# Mutations in a minibinder designed against biotin carboxyl carrier protein

The target is the bacterial biotin carboxyl carrier protein, the part of acetyl-CoA carboxylase that carries biotin between catalytic sites. The site is a stretch of strands and loops bearing hydrophobic side chains, with an acidic patch alongside. Nothing here is measured in a laboratory: all structures are modelled, and each effect is judged from the predicted quality of the interface.

Target sequence: MDIQKIEQILNLIEKTNFIEVEIEEAGLRIKARRANSLAAPRSEIKPESGVKAAAKDIISETDNCFITRSPLVGTFYRAPSPNAPPFVEVGDVVKKGQVLCIIEAMKLMNEVEAEVDGKIVSIFVENAQPVEYGEPLFLIQKS

Starting binder, 64 residues: GRRERDAFYRFFLRNPALQFAFLRRYLGLSPRAARRQIRILSNPRNRRRARIFFDWMYDFYFAQ

This is the structural model for those sequences.
């Protein structure tokens, strides 16, 4: 099972037309290899300066997840005050209506609440970072 | 199992271009948001958070 899932990730890489991929970008080096491929590497993202693998959406069906997005431009805060614990952490189970963070704009504190029940899978922003309207804040795996 | 999942995690963690492609195409993040997530995931202090994200991606990808 887990091996087959790894093969499906490699299938994602295969659809980017690589036989063996070595990607170097921002000082990071990434190497992935297919055992066999009919599709030669080609197309938009190719290796001359930092190949960005064009991963196909083999992970689709977002019906089981929800991305909480910022309702306005402002500053993202994970806690109600500097010394308070964060509202939520990655791994926490949350309920619809539960406060996840604050977006501060023009000295107004805008509480952002969970829109679904679920588990916090990722927090896309660090504390005190600026965010734009619609910017992803949390990934929630729906229960 | 577990060894395959761990190998996938280490591979994906060291592959920012693949992370970028996943975040952009599957999660629909803007380039700015995707690059920020990659920076967060690559920071050693966030290793536990990164593992939770990658475990979700692994499980969701192979739903069944």
């Amino acid at each position: 099972m887990d091996i087959q899932k790894i093969e499906q990730i490699l299938n994602l890489i295969e659809k980017t037309n690589f036989i063996e991929v070595e990607i170097e970008e921002a000082g990071l080096r990434i190497k992935a290899r297919r055992a066999n491929s009919l599709a030669a590497p080609r197309s938009e993202i190719k290796p001359e300066s930092g190949v960005k693998a064009a991963a196909k959406d083999i992970i689709s069906e977002t019906d089981n997840c929800f991305i909480t997005r910022s309702p306005l431009v402002g500053t993202f805060y994970r806690a109600p005050s500097p010394n308070a614990p964060p509202f939520v952490e990655v791994g926490d189970v949350v309920k619809k209506g539960q406060v996840l963070c604050i977006i501060e704009a023009m000295k107004l504190m805008n509480e952002v609440e969970a829109e679904v029940d679920g588990k916090i899978v990722s927090i896309f922003v660090e504390n005190a970072q600026p965010v734009e309207y619609g910017e992803p804040l949390f990934l929630i795996q729906k229960s | 199992g577990r060894r395959e999942r761990d190998a996938f995690y280490r591979f994906f963690l060291r592959n920012p271009a693949l992370q970028f492609a996943f975040l952009r195409r599957y999660l629909g993040l803007s380039p700015r948001a995707a690059r920020r997530q990659i920076r967060i995931l690559s920071n050693p202090r966030n290793r536990r958070r990164a593992r939770i994200f990658f475990d979700w991606m692994y499980d969701f990808y192979f739903a069944q």

Initially, binder helix 3 presents R32 and R36 to target E132 and E135, while helix 4 lays F53 and W56 against target V121 and L139. Each variant is compared with its parent, the best design so far. All mutations are in the binder, and target residues are labelled as such.

## The helices facing the target's strands

The D59Y/F60L variant's predicted engagement with the target fades sharply. In the parent's helix 4, D59 has no lasting partner and F60 rests against target I59. The variant cannot be placed reliably, so contacts do not reveal which mutation is responsible.

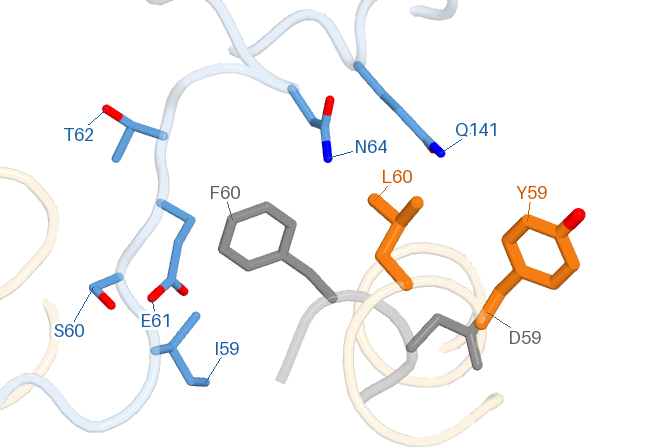
D59Y and F60L overlaid on the parent's pose near target I59, E61, T62 and Q141, with old side chains gray, new ones orange and target residues blue. Each close-up shows one of several predicted models, with close polar atoms joined by dashes; the text follows the consensus of the predictions, so the two can differ.

The A21L/L27F/F53L variant greatly reduces predicted binding. In helix 2, A21 makes no regular contact and L27 grazes target I67, R69, F124 and L139, while F53 in helix 4 lies on target V121 and L139. No dependable binding mode emerges. Enlarging one side chain and shrinking another beside target L139 may spoil the fit.

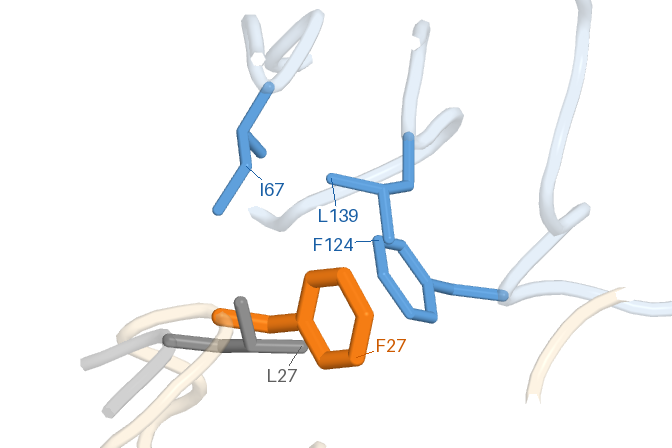
L27F overlaid on the parent's pose beside target I67, F124 and L139.

The R25K/Q37M variant is likely a looser binder than the parent. R25 in helix 2 only brushes target D57, whereas Q37 in helix 3 hydrogen-bonds to target S122 and leans on target F124. Methionine cannot make an equivalent bond, but the variant's placement is uncertain and neither mutation is isolated.

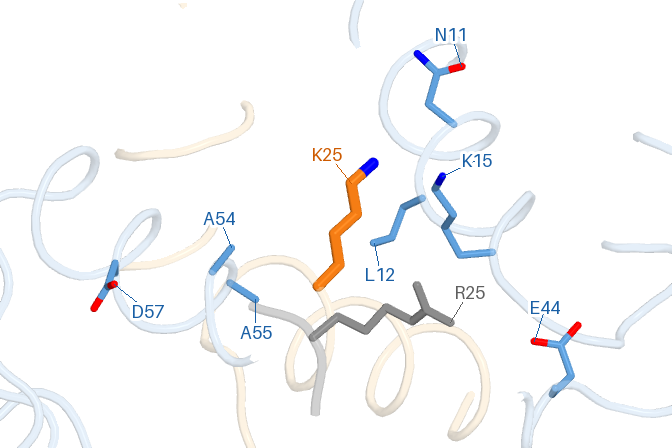
R25K near target L12, K15 and D57.

For R49N/F60N, much tighter binding is computed, and this variant becomes the parent. In helix 4, R49 sits on target V90 but carries its positive charge close to target R78. N49 keeps the V90 contact without that charge. N60 gives up the phenylalanine's contact with target I59 and just reaches target E61 and Q141. Binder Y61 also settles on target T62, and binder I52 leaves target V121. Relief of repulsion is a plausible cause, though the two mutations share the result.

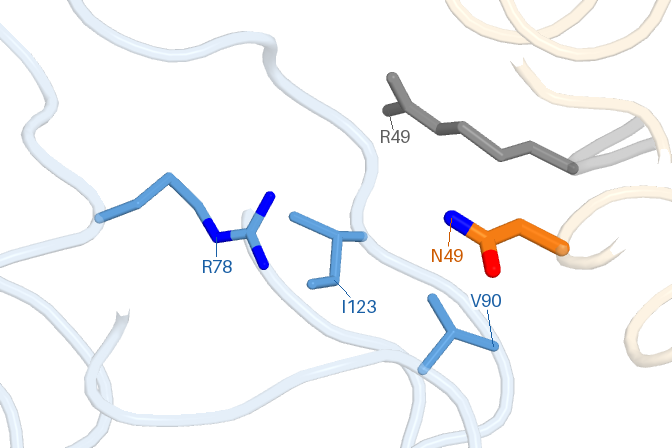
R49N with target R78, V90 and I123.

## The acidic patch and helix 2

The binder with N15I/R36V/F62E is predicted to underperform the parent by a wide margin. Loop residue N15 has no stable partner, and F62 in helix 4 skims target K5 and I9, but R36 forms a salt bridge with target E135. The model finds no convincing placement. Valine has neither the reach nor the charge to keep that bridge, which may contribute.

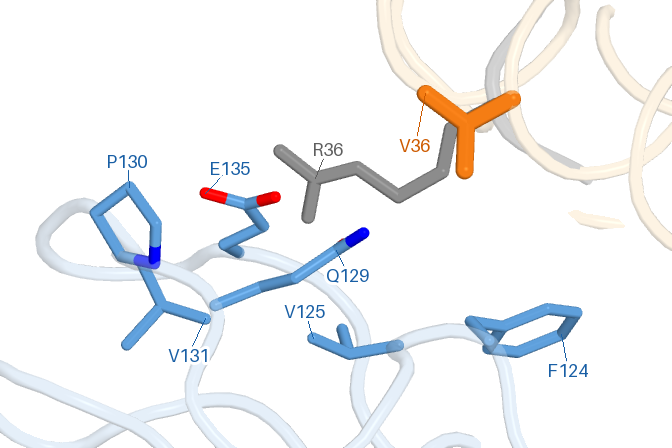
R36V overlaid on the parent's pose near target V125, P130 and E135.

Once R32Q and Q64M are made, the modelled interaction is severely undermined. R32 bridges to target E132 and E135, whereas neutral Q32 holds on to nothing consistently. At the binder's terminus, a faint contact with target K5 becomes a faint one with target Q4. The binder moves, and its Y61 leaves target T62. The lost salt bridges are the likelier explanation.

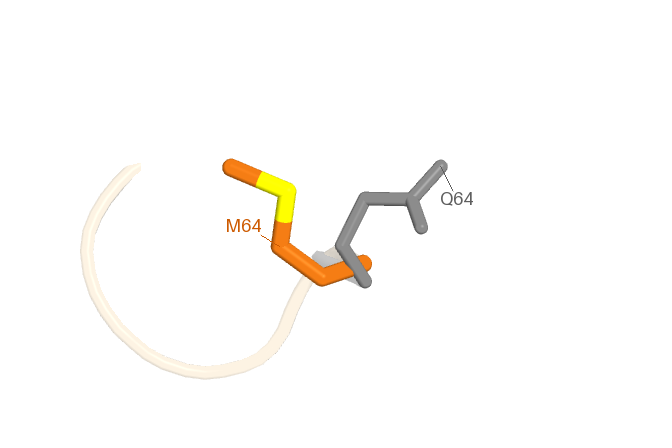
Q64M, with the parent overlaid on the new pose and no target residue near enough to draw.

The A21E/L27V variant's engagement likely fades a great deal. A21 lacks a regular partner, and L27 lies at the edge of target I67, R69 and L139. The variant has no trustworthy pose, and such light contacts explain little. Valine is less favorable than leucine in a helix, so the binder's own structure may suffer.

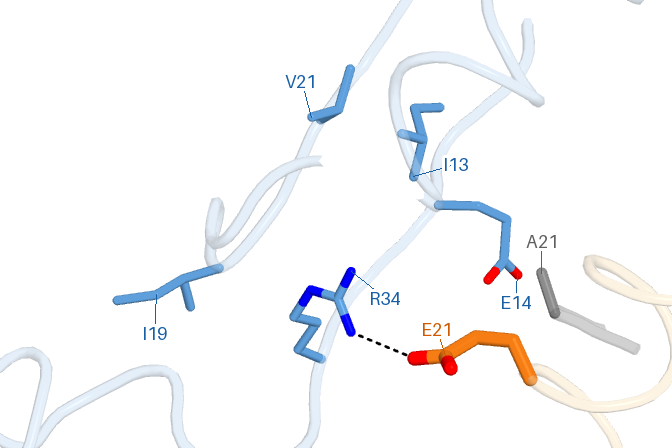
A21E near target I13, E14 and R34.

The effect of R25F/R36E is a steep reduction in predicted binding. R25 has no persistent contact in this parent, while R36 pairs with target E135. The variant's position is unresolved. Glutamate would turn that attraction into repulsion, and this result and the R36V variant both fit a need for positive charge here, although neither tests it alone.

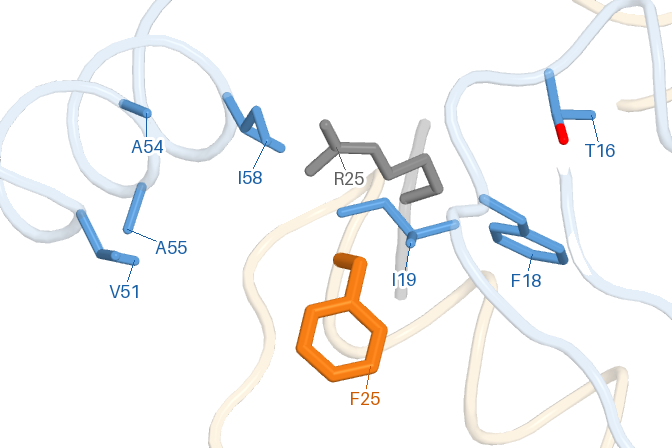
R25F near target T16, F18 and I58.

## Helix 4 and the neighboring helices

F62I likely gives a looser binder than the parent. F62 only skims target K5 and I9, while I62 packs against target K5. The binder repositions, bringing its F8, L18 and R32 against target I9, L12 and E132, respectively, but taking its Y61 off target T62. Added contacts thus need not mean a better design, and these do not explain the decline.

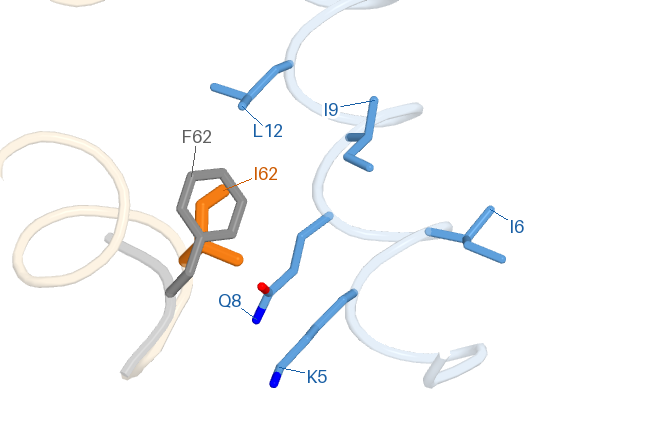
F62I beside target K5, Q8 and I9.

For F11L/N49R/N60R, far weaker binding is computed. In helix 1, L11 reaches target I23, where F11 had no steady partner. R49 retains target V90 and hydrogen-bonds to the backbone of target I123, but again approaches target R78. Position 60 exchanges marginal contacts with target E61 and Q141 for others with target T62 and N64. In the altered pose, binder R32 packs against target E132 and binder Y61 loses target T62. The result fits a penalty for positive charge at 49 without proving one.

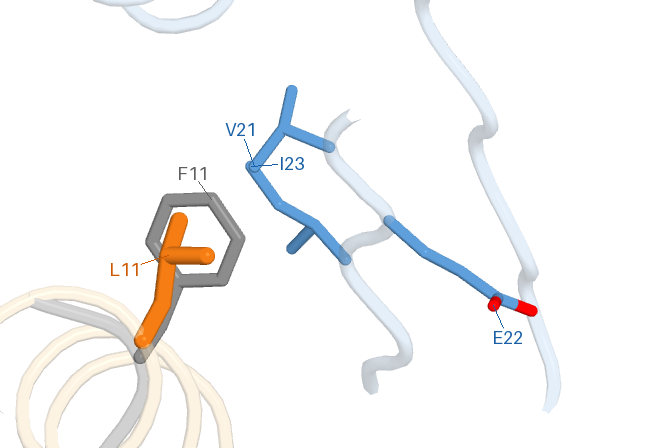
F11L near target V21, E22 and I23, with the parent overlaid on the new pose.

The binder with N49Y is expected to fall far short of the parent. N49 fits against target V90, whereas the tyrosine variant cannot be positioned with confidence. This single mutation shows that neutrality is not enough. Together with the arginine results, it suggests that the position suits a compact side chain.

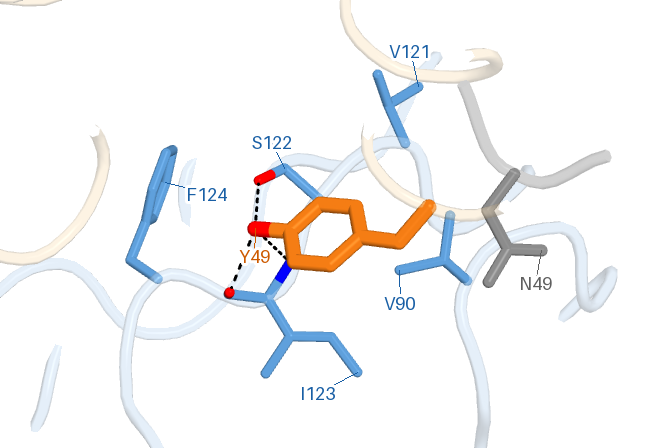
N49Y with target V90, S122 and I123.

Once R25Y, I40L and F53V are made, the predicted interaction is badly undermined. R25 has no regular partner, but I40 in helix 3 covers target F124, V125 and E126, and F53 rests on target L139. No reliable complex results. Reshaping one hydrophobic contact while shortening another could leave gaps, although the mutations cannot be separated.

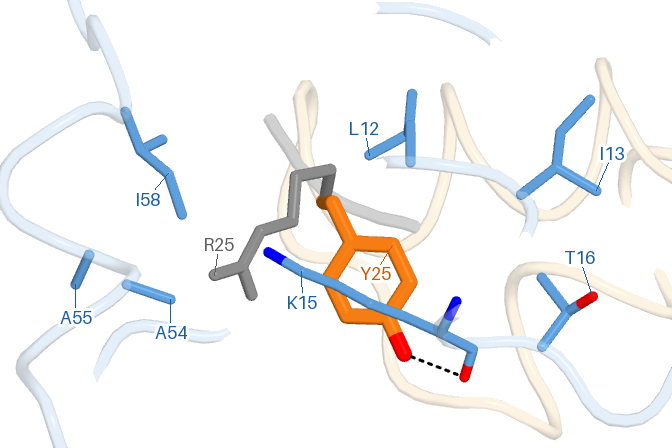
R25Y near target L12, K15 and I58.

The Y26F/L27R/Y61F variant's modelled engagement fades markedly. In the parent, Y26 rests on target I58, Y61 rests on target T62, and L27 borders target I67, R69 and L139. The variant's pose is indeterminate. Both tyrosines lose only a hydroxyl, so the stronger suspect is R27, which would bring positive charge beside hydrophobic residues and target R69.

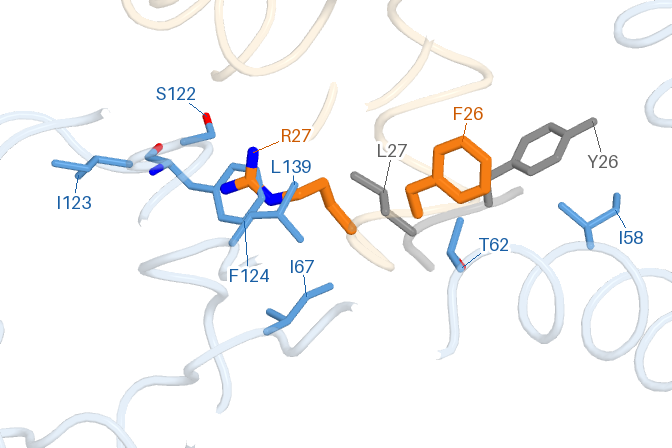
Y26F and L27R overlaid on the parent's pose near target I58, I67, F124 and L139.

I52S greatly improves predicted binding and becomes the parent. In helix 4, I52 packs against target V90, while S52 instead hydrogen-bonds to the backbone of target V121. As the pose adjusts, binder N46 and N49 gain hydrogen bonds to target E126 and S122, respectively, and binder R32 packs against target E132. The gain belongs to this mutation alone. The smaller side chain probably lets the helix settle where its polar groups can pair with the target.

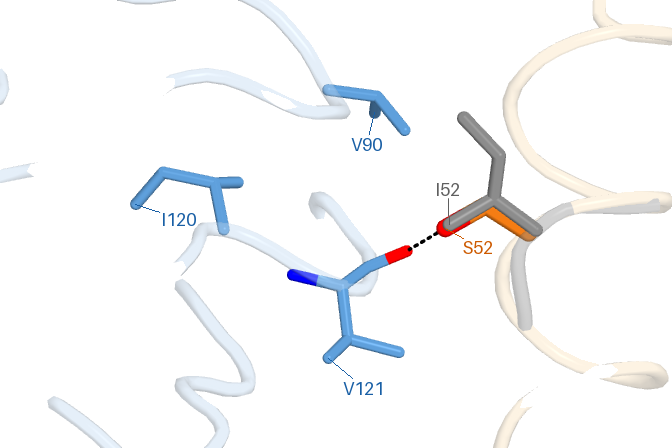
I52S with target V90, I120 and V121, with the parent overlaid on the new pose.

## Helices 2 and 3 around target F124

L41F likely binds far more loosely than the parent. Neither leucine nor phenylalanine at this helix 3 position contacts the target consistently. Yet the binder shifts, and its R36, Q37 and I40 lose their respective contacts with target V125, S122 and F124. The effect appears indirect, perhaps because the larger ring disturbs how helix 3 sits within the binder.

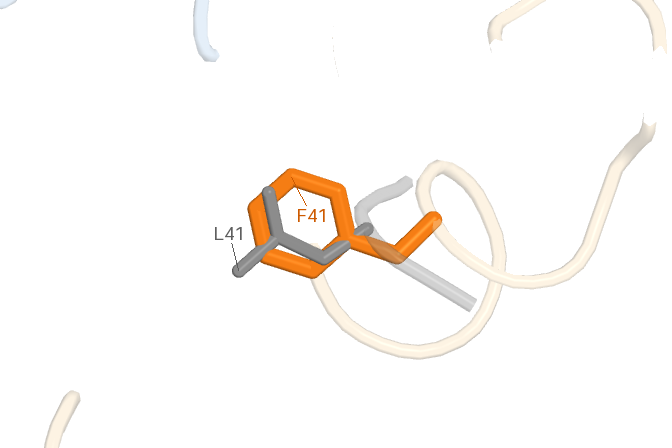
L41F, with no target residue near enough to draw.

For Y26H/L41F/F62I, much weaker binding is computed. Y26 and F62 pack against target L12 and I9 in this parent, and neither replacement keeps a steady contact. Position 41 remains out of contact. The pose changes, and helix 3 loses the same interactions as with L41F alone, so that mutation may be enough to account for the result.

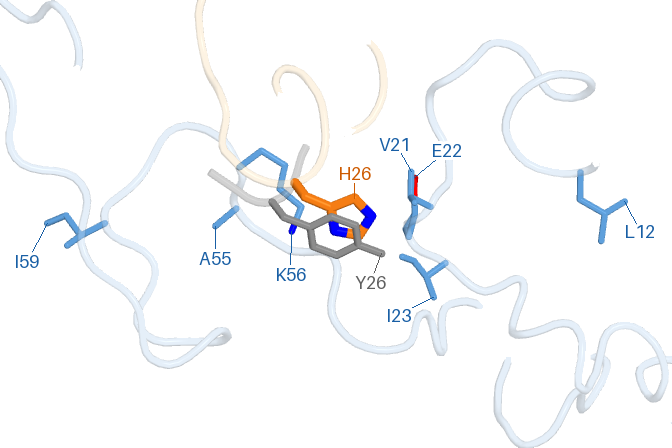
Y26H near target L12, V21 and I59.

The binder with Y26H/L29F/Q37M is predicted to outbind the parent and replaces it. H26 again gives up target L12. In the loop before helix 3, L29 contacts target P136, whereas F29 spans target F124 and P136. M37 keeps target F124 but forfeits the hydrogen bond to target S122.

With the accompanying shift, binder L27 meets target I67, F53 reaches target F124, and R32 hydrogen-bonds to the backbone of target P130. Binder A33 leaves target P136, and W56 leaves target Q141. Fuller hydrophobic cover of target F124 plausibly drives the gain, though no mutation is isolated. Y26H and Q37M each appeared in a poorer variant, so a combination's outcome need not apply to each member.

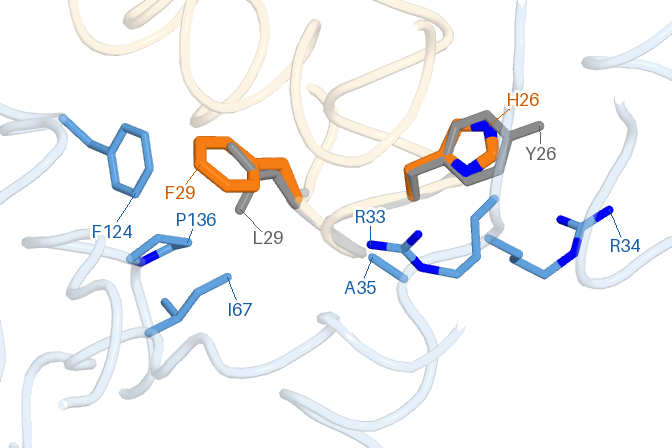
Y26H and L29F with target I67, F124 and P136 among the residues drawn, and the parent overlaid on the new pose.

## The resulting interface

The best design overall carries Y26H, L29F, Q37M, R49N, I52S and F60N. It is predicted to bind far better than the starting design, with a confidently modelled interface.

Final binder: GRRERDAFYRFFLRNPALQFAFLRRHLGFSPRAARRMIRILSNPRNRRNARSFFDWMYDNYFAQ

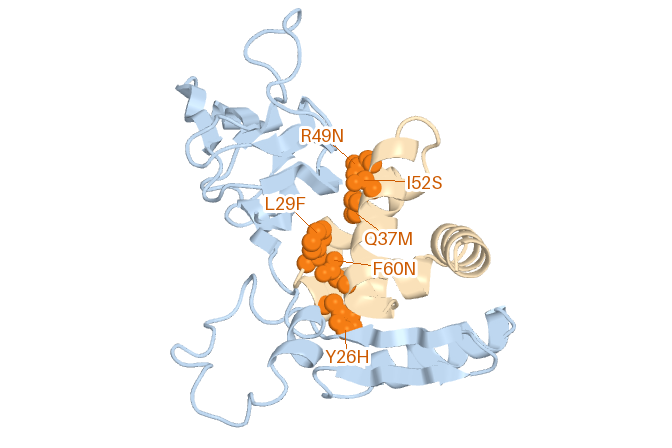
The final complex, with the target pale blue, the binder pale orange and side chains that differ from the start as orange spheres.

The predictions favor hydrophobic cover of target F124, supplied by binder F29, M37, I40 and F53. Binder L27 adds packing on target I67, and W56 covers target C65, V121 and L139. They also favor long, positive side chains at binder 32 and 36, which pair with the target's E132/E135 patch and reach the backbone of target P130.

Near target V90 and the strand from V121 to I123, compact polar residues are preferred. Binder N49 and S52 hydrogen-bond to that strand, flanked by N46 at target E126 and R48 at the backbone of target V90.

The clearest mutations to avoid, each tested singly, are N49Y, L41F and, with a smaller penalty, F62I. Combined mutations also argue, less directly, against arginine at binder 49, loss of positive charge at 32 or 36, a smaller residue at 53, and replacing L27 with phenylalanine, valine or arginine.